Client: The target is a DUF6176 family protein from Streptococcus suis: MKLNVELSRFRVKEGKTVQVDEWMAFLNEHMEDTLLTLEGEKMYVETIFREVLDGREYLYWYSIQAEGGNEVEDSESYIDKKHLEYWEECIDPSYGMVDLEPQVIMIPKPIYETMEELDRQYDETFKK

The starting binder is this nanobody: QVQLQESGGGLVQAGGSLRLSCAASGRTSSIKTTGWFRQAPGKEREFVAAIRADNGKTKYVDSVKGRFTISRDNSKNTVYLEMNSLKPEDTAVYYCGASLSSHNRLPGGFLASYWGQGTQVTVSS

Consultant: All the structures and outcomes we discuss are computed predictions, not measurements.

Client: Numbering sequentially along each chain, take phenylalanine in place of the binder's Arg105 and valine in place of Leu106, both in CDR3. Does it bind more or less avidly?

Consultant: Less avidly, the predictions suggest. Arg105 forms salt bridges with the target's Glu41 and Glu46, and Leu106 rests against target Trp87. Phenylalanine cannot pair with those acids, but the variant has no reliable pose, and neither substitution can be blamed individually.

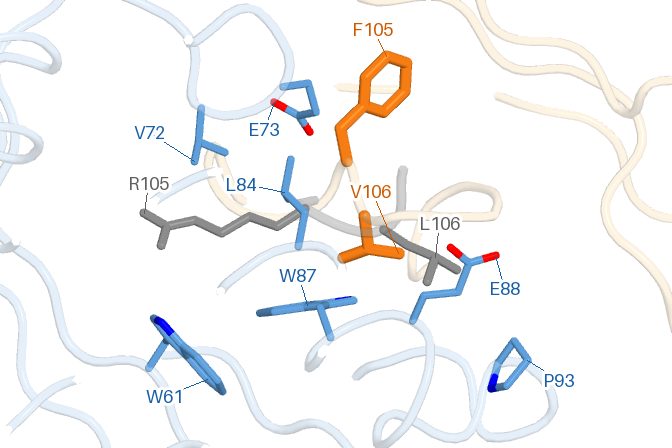
Phe105 and Val106 laid onto the earlier pose near target Val72, Leu84 and Trp87, with old side chains gray, new ones orange and target residues blue. Throughout, dashed lines are the polar contacts of just the one model drawn; some don't hold up in repeat predictions, and the text doesn't count them.

Client: Sort aspartate in place of Arg27 in CDR1, with isoleucine in place of Leu111 in CDR3: stronger binder, weaker binder, or no change?

Consultant: A weaker binder, by prediction. Arg27 pairs with target Glu101, which aspartate would tend to repel, while Leu111 lies against target Phe10, Pro93, Gly96 and Met97. Either substitution could be responsible, and the new placement is too uncertain to interpret.

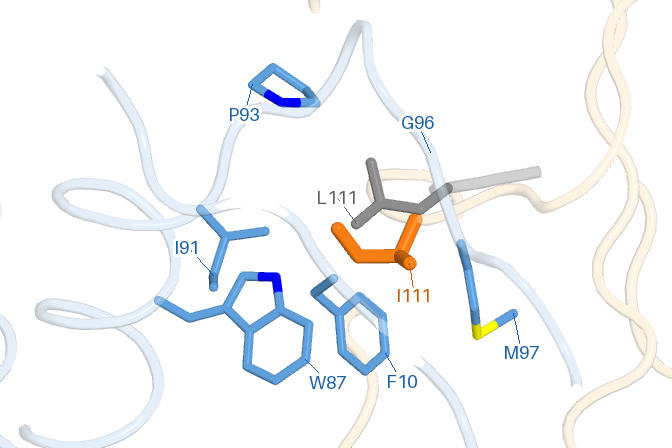
Isoleucine in place of Leu111, with target Phe10, Pro93, Gly96 and Met97.

Client: How does the variant with isoleucine in place of Leu106 and serine in place of Gly109, both in CDR3, compare with the start?

Consultant: It is predicted to bind far more tightly, and becomes the working design. Ile106 keeps the contact with target Trp87 and also reaches Phe10, an aromatic pair well suited to a hydrophobic side chain. Ser109 grazes target Glu88, where glycine had no lasting contact.

The binder also repositions: its Lys59 gains a salt bridge with target Glu71, and its Asp54 no longer sits close to that like charge. The credit belongs to the pair of substitutions together.

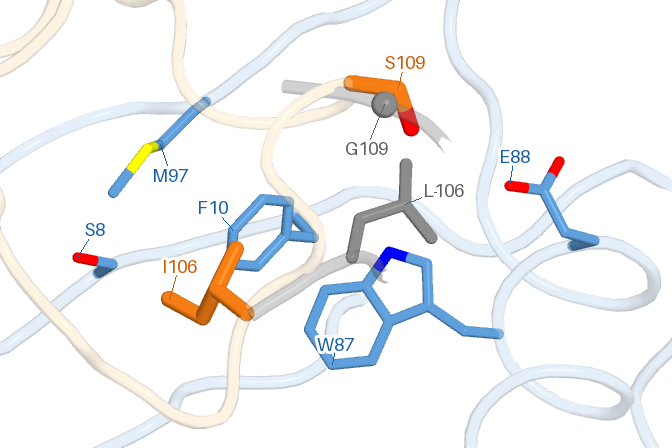
Ile106 and Ser109 near target Phe10, Trp87 and Glu88, with the old binder laid onto the new pose.

Client: How should methionine in place of Ala112, in CDR3, rank against the working design?

Consultant: Below it in predicted binding. Ala112 makes a backbone-to-backbone hydrogen bond with target Met97, whereas methionine holds no stable contact. The larger side chain may disturb the backbone's approach.

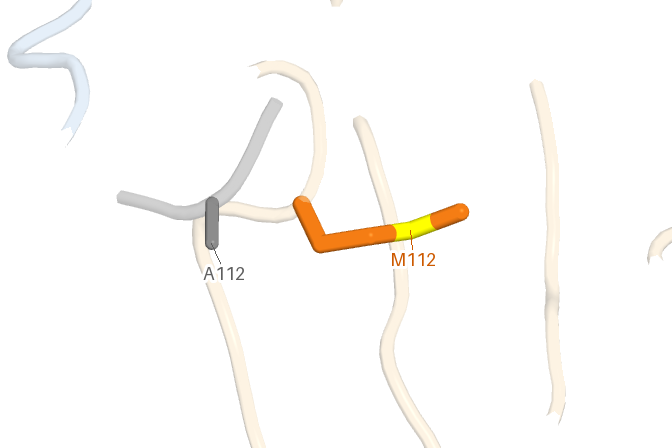
Methionine in place of Ala112, with no target residue near enough to draw.

Client: Tell me whether glycine in place of Ile106 leaves binding better or worse.

Consultant: Worse, as modelled. Isoleucine packs against target Phe10 and Trp87, but glycine only brushes Trp87. The pose moves, and binder Asp54 is again near target Glu71. A hydrophobic side chain here probably helps seat the loop.

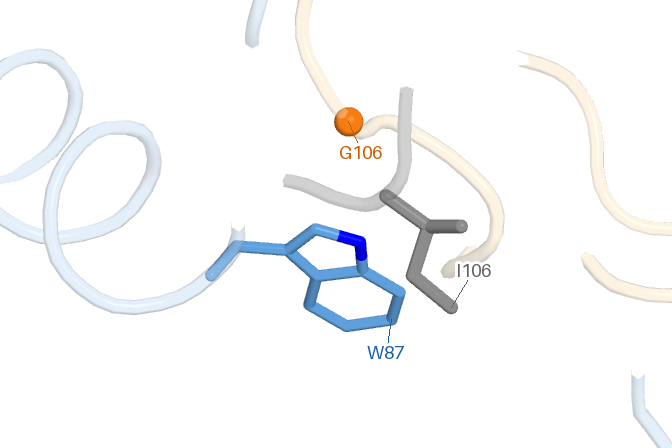
Glycine in place of Ile106 near target Trp87, with the old binder laid onto the new pose.

Client: Would you keep or drop alanine in place of Ser113, in CDR3?

Consultant: Either way; predicted binding hardly shifts, so the working design retains serine. Its hydrogen bonds to target Asp99 and the Met97 backbone give way to alanine packing against the same residues. The hydroxyl appears dispensable.

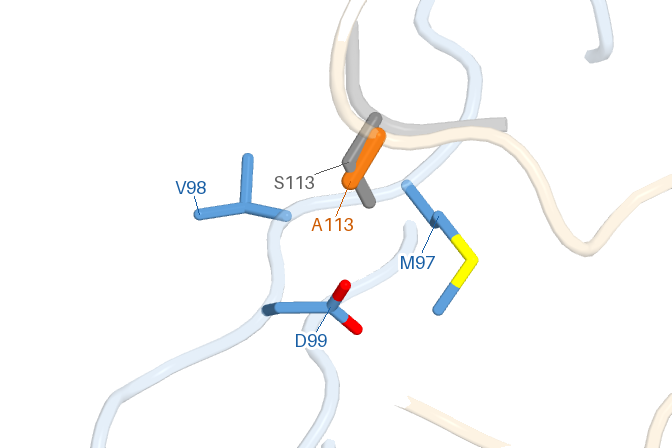
Alanine in place of Ser113, with target Met97, Val98 and Asp99.

Client: With tyrosine in place of Phe110, also in CDR3, is binding more or less avid?

Consultant: Apparently neither; computed binding is about unchanged, and phenylalanine stays. Both rings lie against target Trp87, Ile91 and Pro93. The ring presumably does the work on this nonpolar patch, and the added hydroxyl finds no partner.

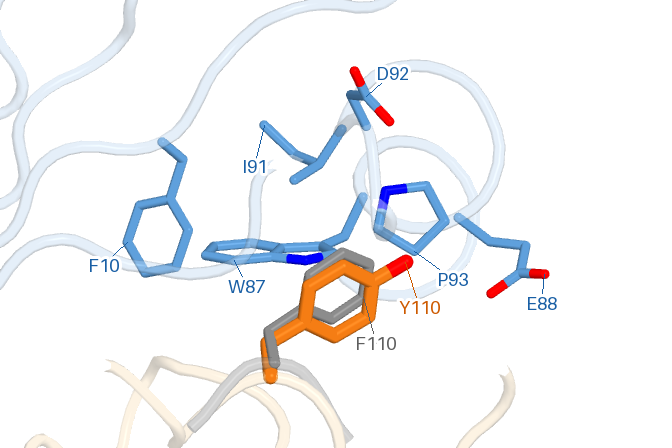
Tyrosine in place of Phe110, with target Trp87, Ile91 and Pro93.

Client: Where does arginine in place of CDR3's Pro107 belong: stronger, weaker, or no change?

Consultant: Among the weaker binders, the predictions say. Proline nestles against target Glu73, Leu84 and Trp87, while arginine keeps only Leu84, in a shifted pose. It makes no salt bridge despite the nearby acids. Proline's compact, rigid ring may both fit this surface and hold the loop's shape.

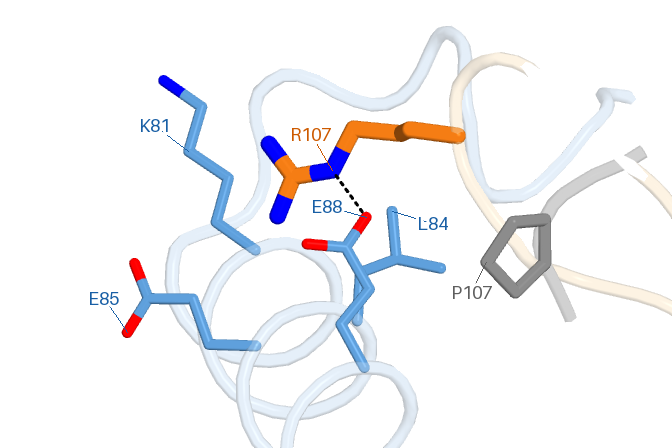
Arginine in place of Pro107 near target Leu84, Glu85 and Glu88, with the old binder laid onto the new pose.

Client: Describe how the variant with leucine in place of Ala112 binds.

Consultant: More weakly than the working design, in the model. Like methionine, leucine loses the backbone hydrogen bond with target Met97 and finds nothing to replace it. Both results suggest that this position needs to stay small.

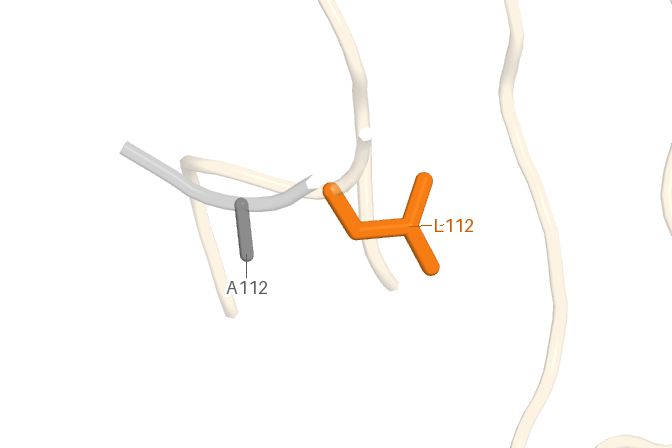
Leucine in place of Ala112, with no target residue within drawing range.

Client: How does arginine in place of Asn104, together with valine in place of Leu111, rank? Both are in CDR3.

Consultant: Below the working design in predicted binding. Arginine gives up asparagine's hydrogen bond to the backbone of target Glu41, but bonds to the Gly69 backbone and forms a salt bridge with Glu71. Meanwhile, binder Lys59 loses its own bridge to Glu71. Valine touches target Met97 as leucine does, though this variant cannot separate the two effects.

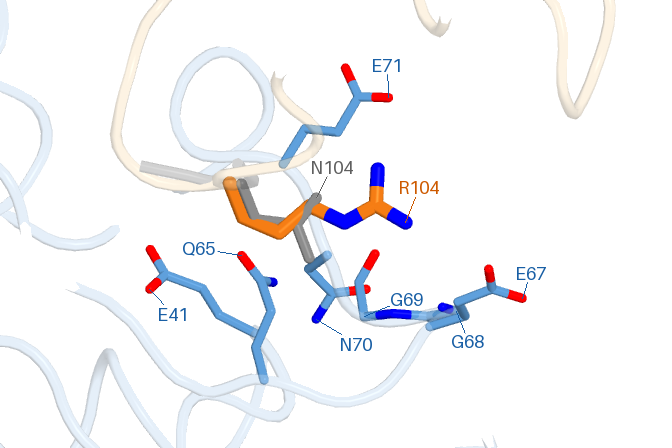
Arginine in place of Asn104, with target Glu41, Gln65, Gly69 and Glu71.

Client: Does glutamine in place of Arg105 leave binding better or worse?

Consultant: Worse, by prediction. In the working design, arginine forms salt bridges with target Glu41, Glu46 and Asp80, hydrogen-bonds to Thr37 and packs against Leu38 and Met43. Glutamine merely skims target Leu84 and Trp87 as the binder moves. This acidic pocket seems to need a long, positively charged side chain, which fits the earlier phenylalanine variant too.

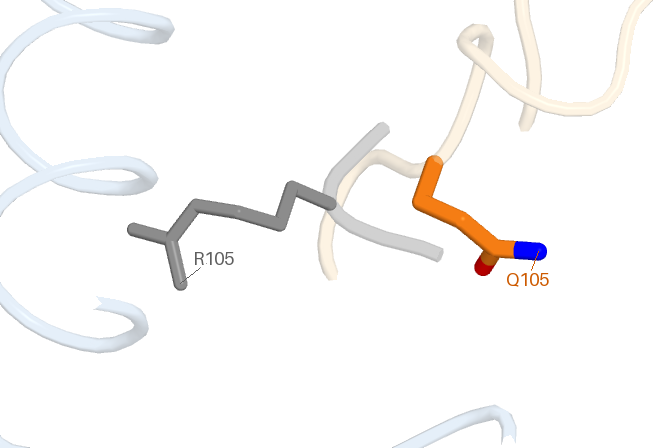
Glutamine in place of Arg105, with the old binder laid onto the new pose and no target residue close enough to show.

Client: Would you keep or drop asparagine in place of His103, in CDR3?

Consultant: Keep it; predicted binding improves, and this becomes the working design. Histidine packs against target Met43 and Ser63 and hydrogen-bonds to Glu46, while asparagine hydrogen-bonds to Ser63 instead. Binder Asn104 gains a hydrogen bond to target Gln65, and framework Arg45 meets target Ser94, although the Lys59 bridge to Glu71 goes. The smaller polar residue may let the loop settle more comfortably.

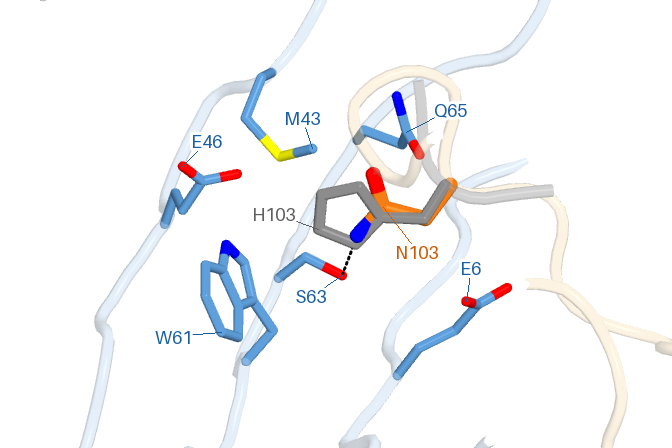
Asparagine in place of His103, with target Met43, Glu46, Ser63 and Gln65.

Client: After threonine in place of Ser99, in CDR3, does it bind more or less avidly?

Consultant: Much less avidly, the predictions indicate. Serine has only glancing contact with target Met97 and Asp99, and threonine actually gains a hydrogen bond to Asp99. Farther along, however, binder Ser109 and Phe110 lose hold of target Glu88, and Arg105 leaves target Val72. The extra methyl may distort the loop, but the contacts don't explain so large a drop.

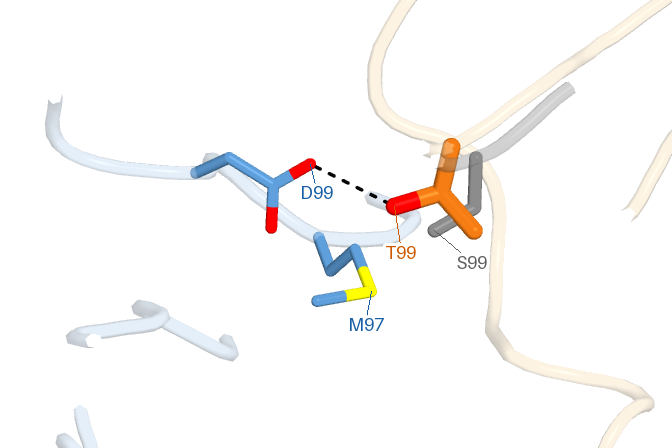
Threonine in place of Ser99, with target Met97 and Asp99.

Client: Now sort arginine in place of Asn104, on its own: stronger, weaker, or no change?

Consultant: A far weaker binder, as computed. Asparagine hydrogen-bonds to target Gln65 and the backbones of Glu41 and Asn70. Arginine keeps those backbone partners and adds Ala66 and Gly69, but loses the side-chain bond to Gln65, while binder Arg105 slips off target Val72. The contacts alone hardly account for the penalty. Since both Arg104 variants fare worse, I infer that a compact amide fits best.

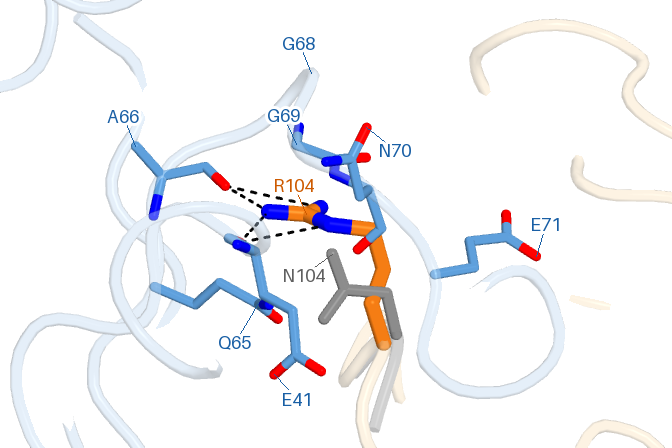
Arginine alone in place of Asn104, with target Glu41, Gln65, Ala66, Gly69 and Asn70.

Client: How does the variant with phenylalanine in place of Gly108, in CDR3, bind?

Consultant: It is expected to bind about as the working design does, so glycine stays. The backbone hydrogen bond to target Glu73 persists, and the ring adds packing against that residue. There seems to be room for bulk here, but little reward.

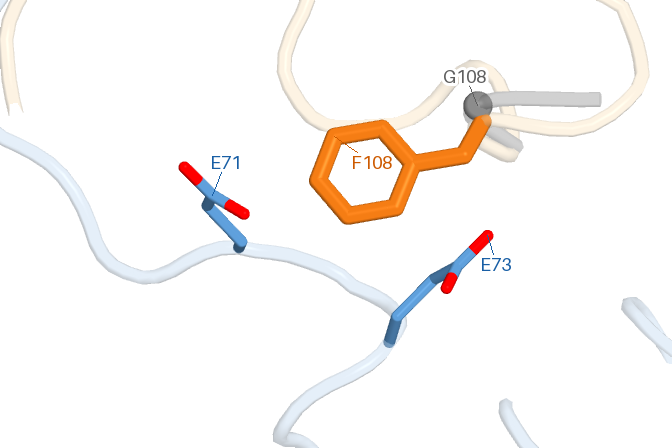
Phenylalanine in place of Gly108, with target Glu71 and Glu73.

Client: Which design is best overall?

Consultant: The one carrying Asn103, Ile106 and Ser109. Its predicted binding is far better than the start's, with moderate confidence in the modelled interface.

Its sequence is: QVQLQESGGGLVQAGGSLRLSCAASGRTSSIKTTGWFRQAPGKEREFVAAIRADNGKTKYVDSVKGRFTISRDNSKNTVYLEMNSLKPEDTAVYYCGASLSSNNRIPGSFLASYWGQGTQVTVSS

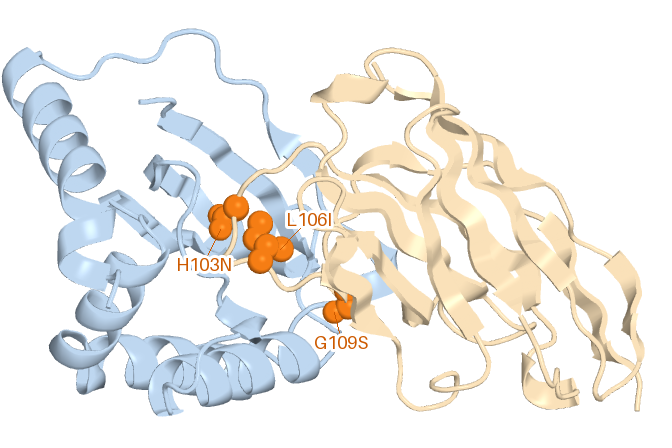
The whole final complex, with the target pale blue, the binder pale orange and side chains that differ from the start as orange spheres.

Client: What does this target want from a binder?

Consultant: The predictions favor an interface carried by CDR3, with Arg105 in the acidic pocket of target Glu41, Glu46 and Asp80. They favor compact amides at binder positions 103 and 104, bonding to target Ser63 and Gln65. Binder Ile106, Pro107 and an aromatic ring at 110 cover the nonpolar surface around target Phe10 and Trp87, with Ser109 bonding to target Glu88. In CDR2, binder Arg52, Lys57 and Lys59 complement the target's acidic Glu71, Glu73 and Asp74.

Binder positions 108 and 113 tolerate the substitutions tried. The predictions argue against removing the charge at 105 or the side chain at 106, putting arginine at 104 or 107, and enlarging the binder's Ser99 or Ala112. Here, a new contact is worth little if the rest of the loop fits less well.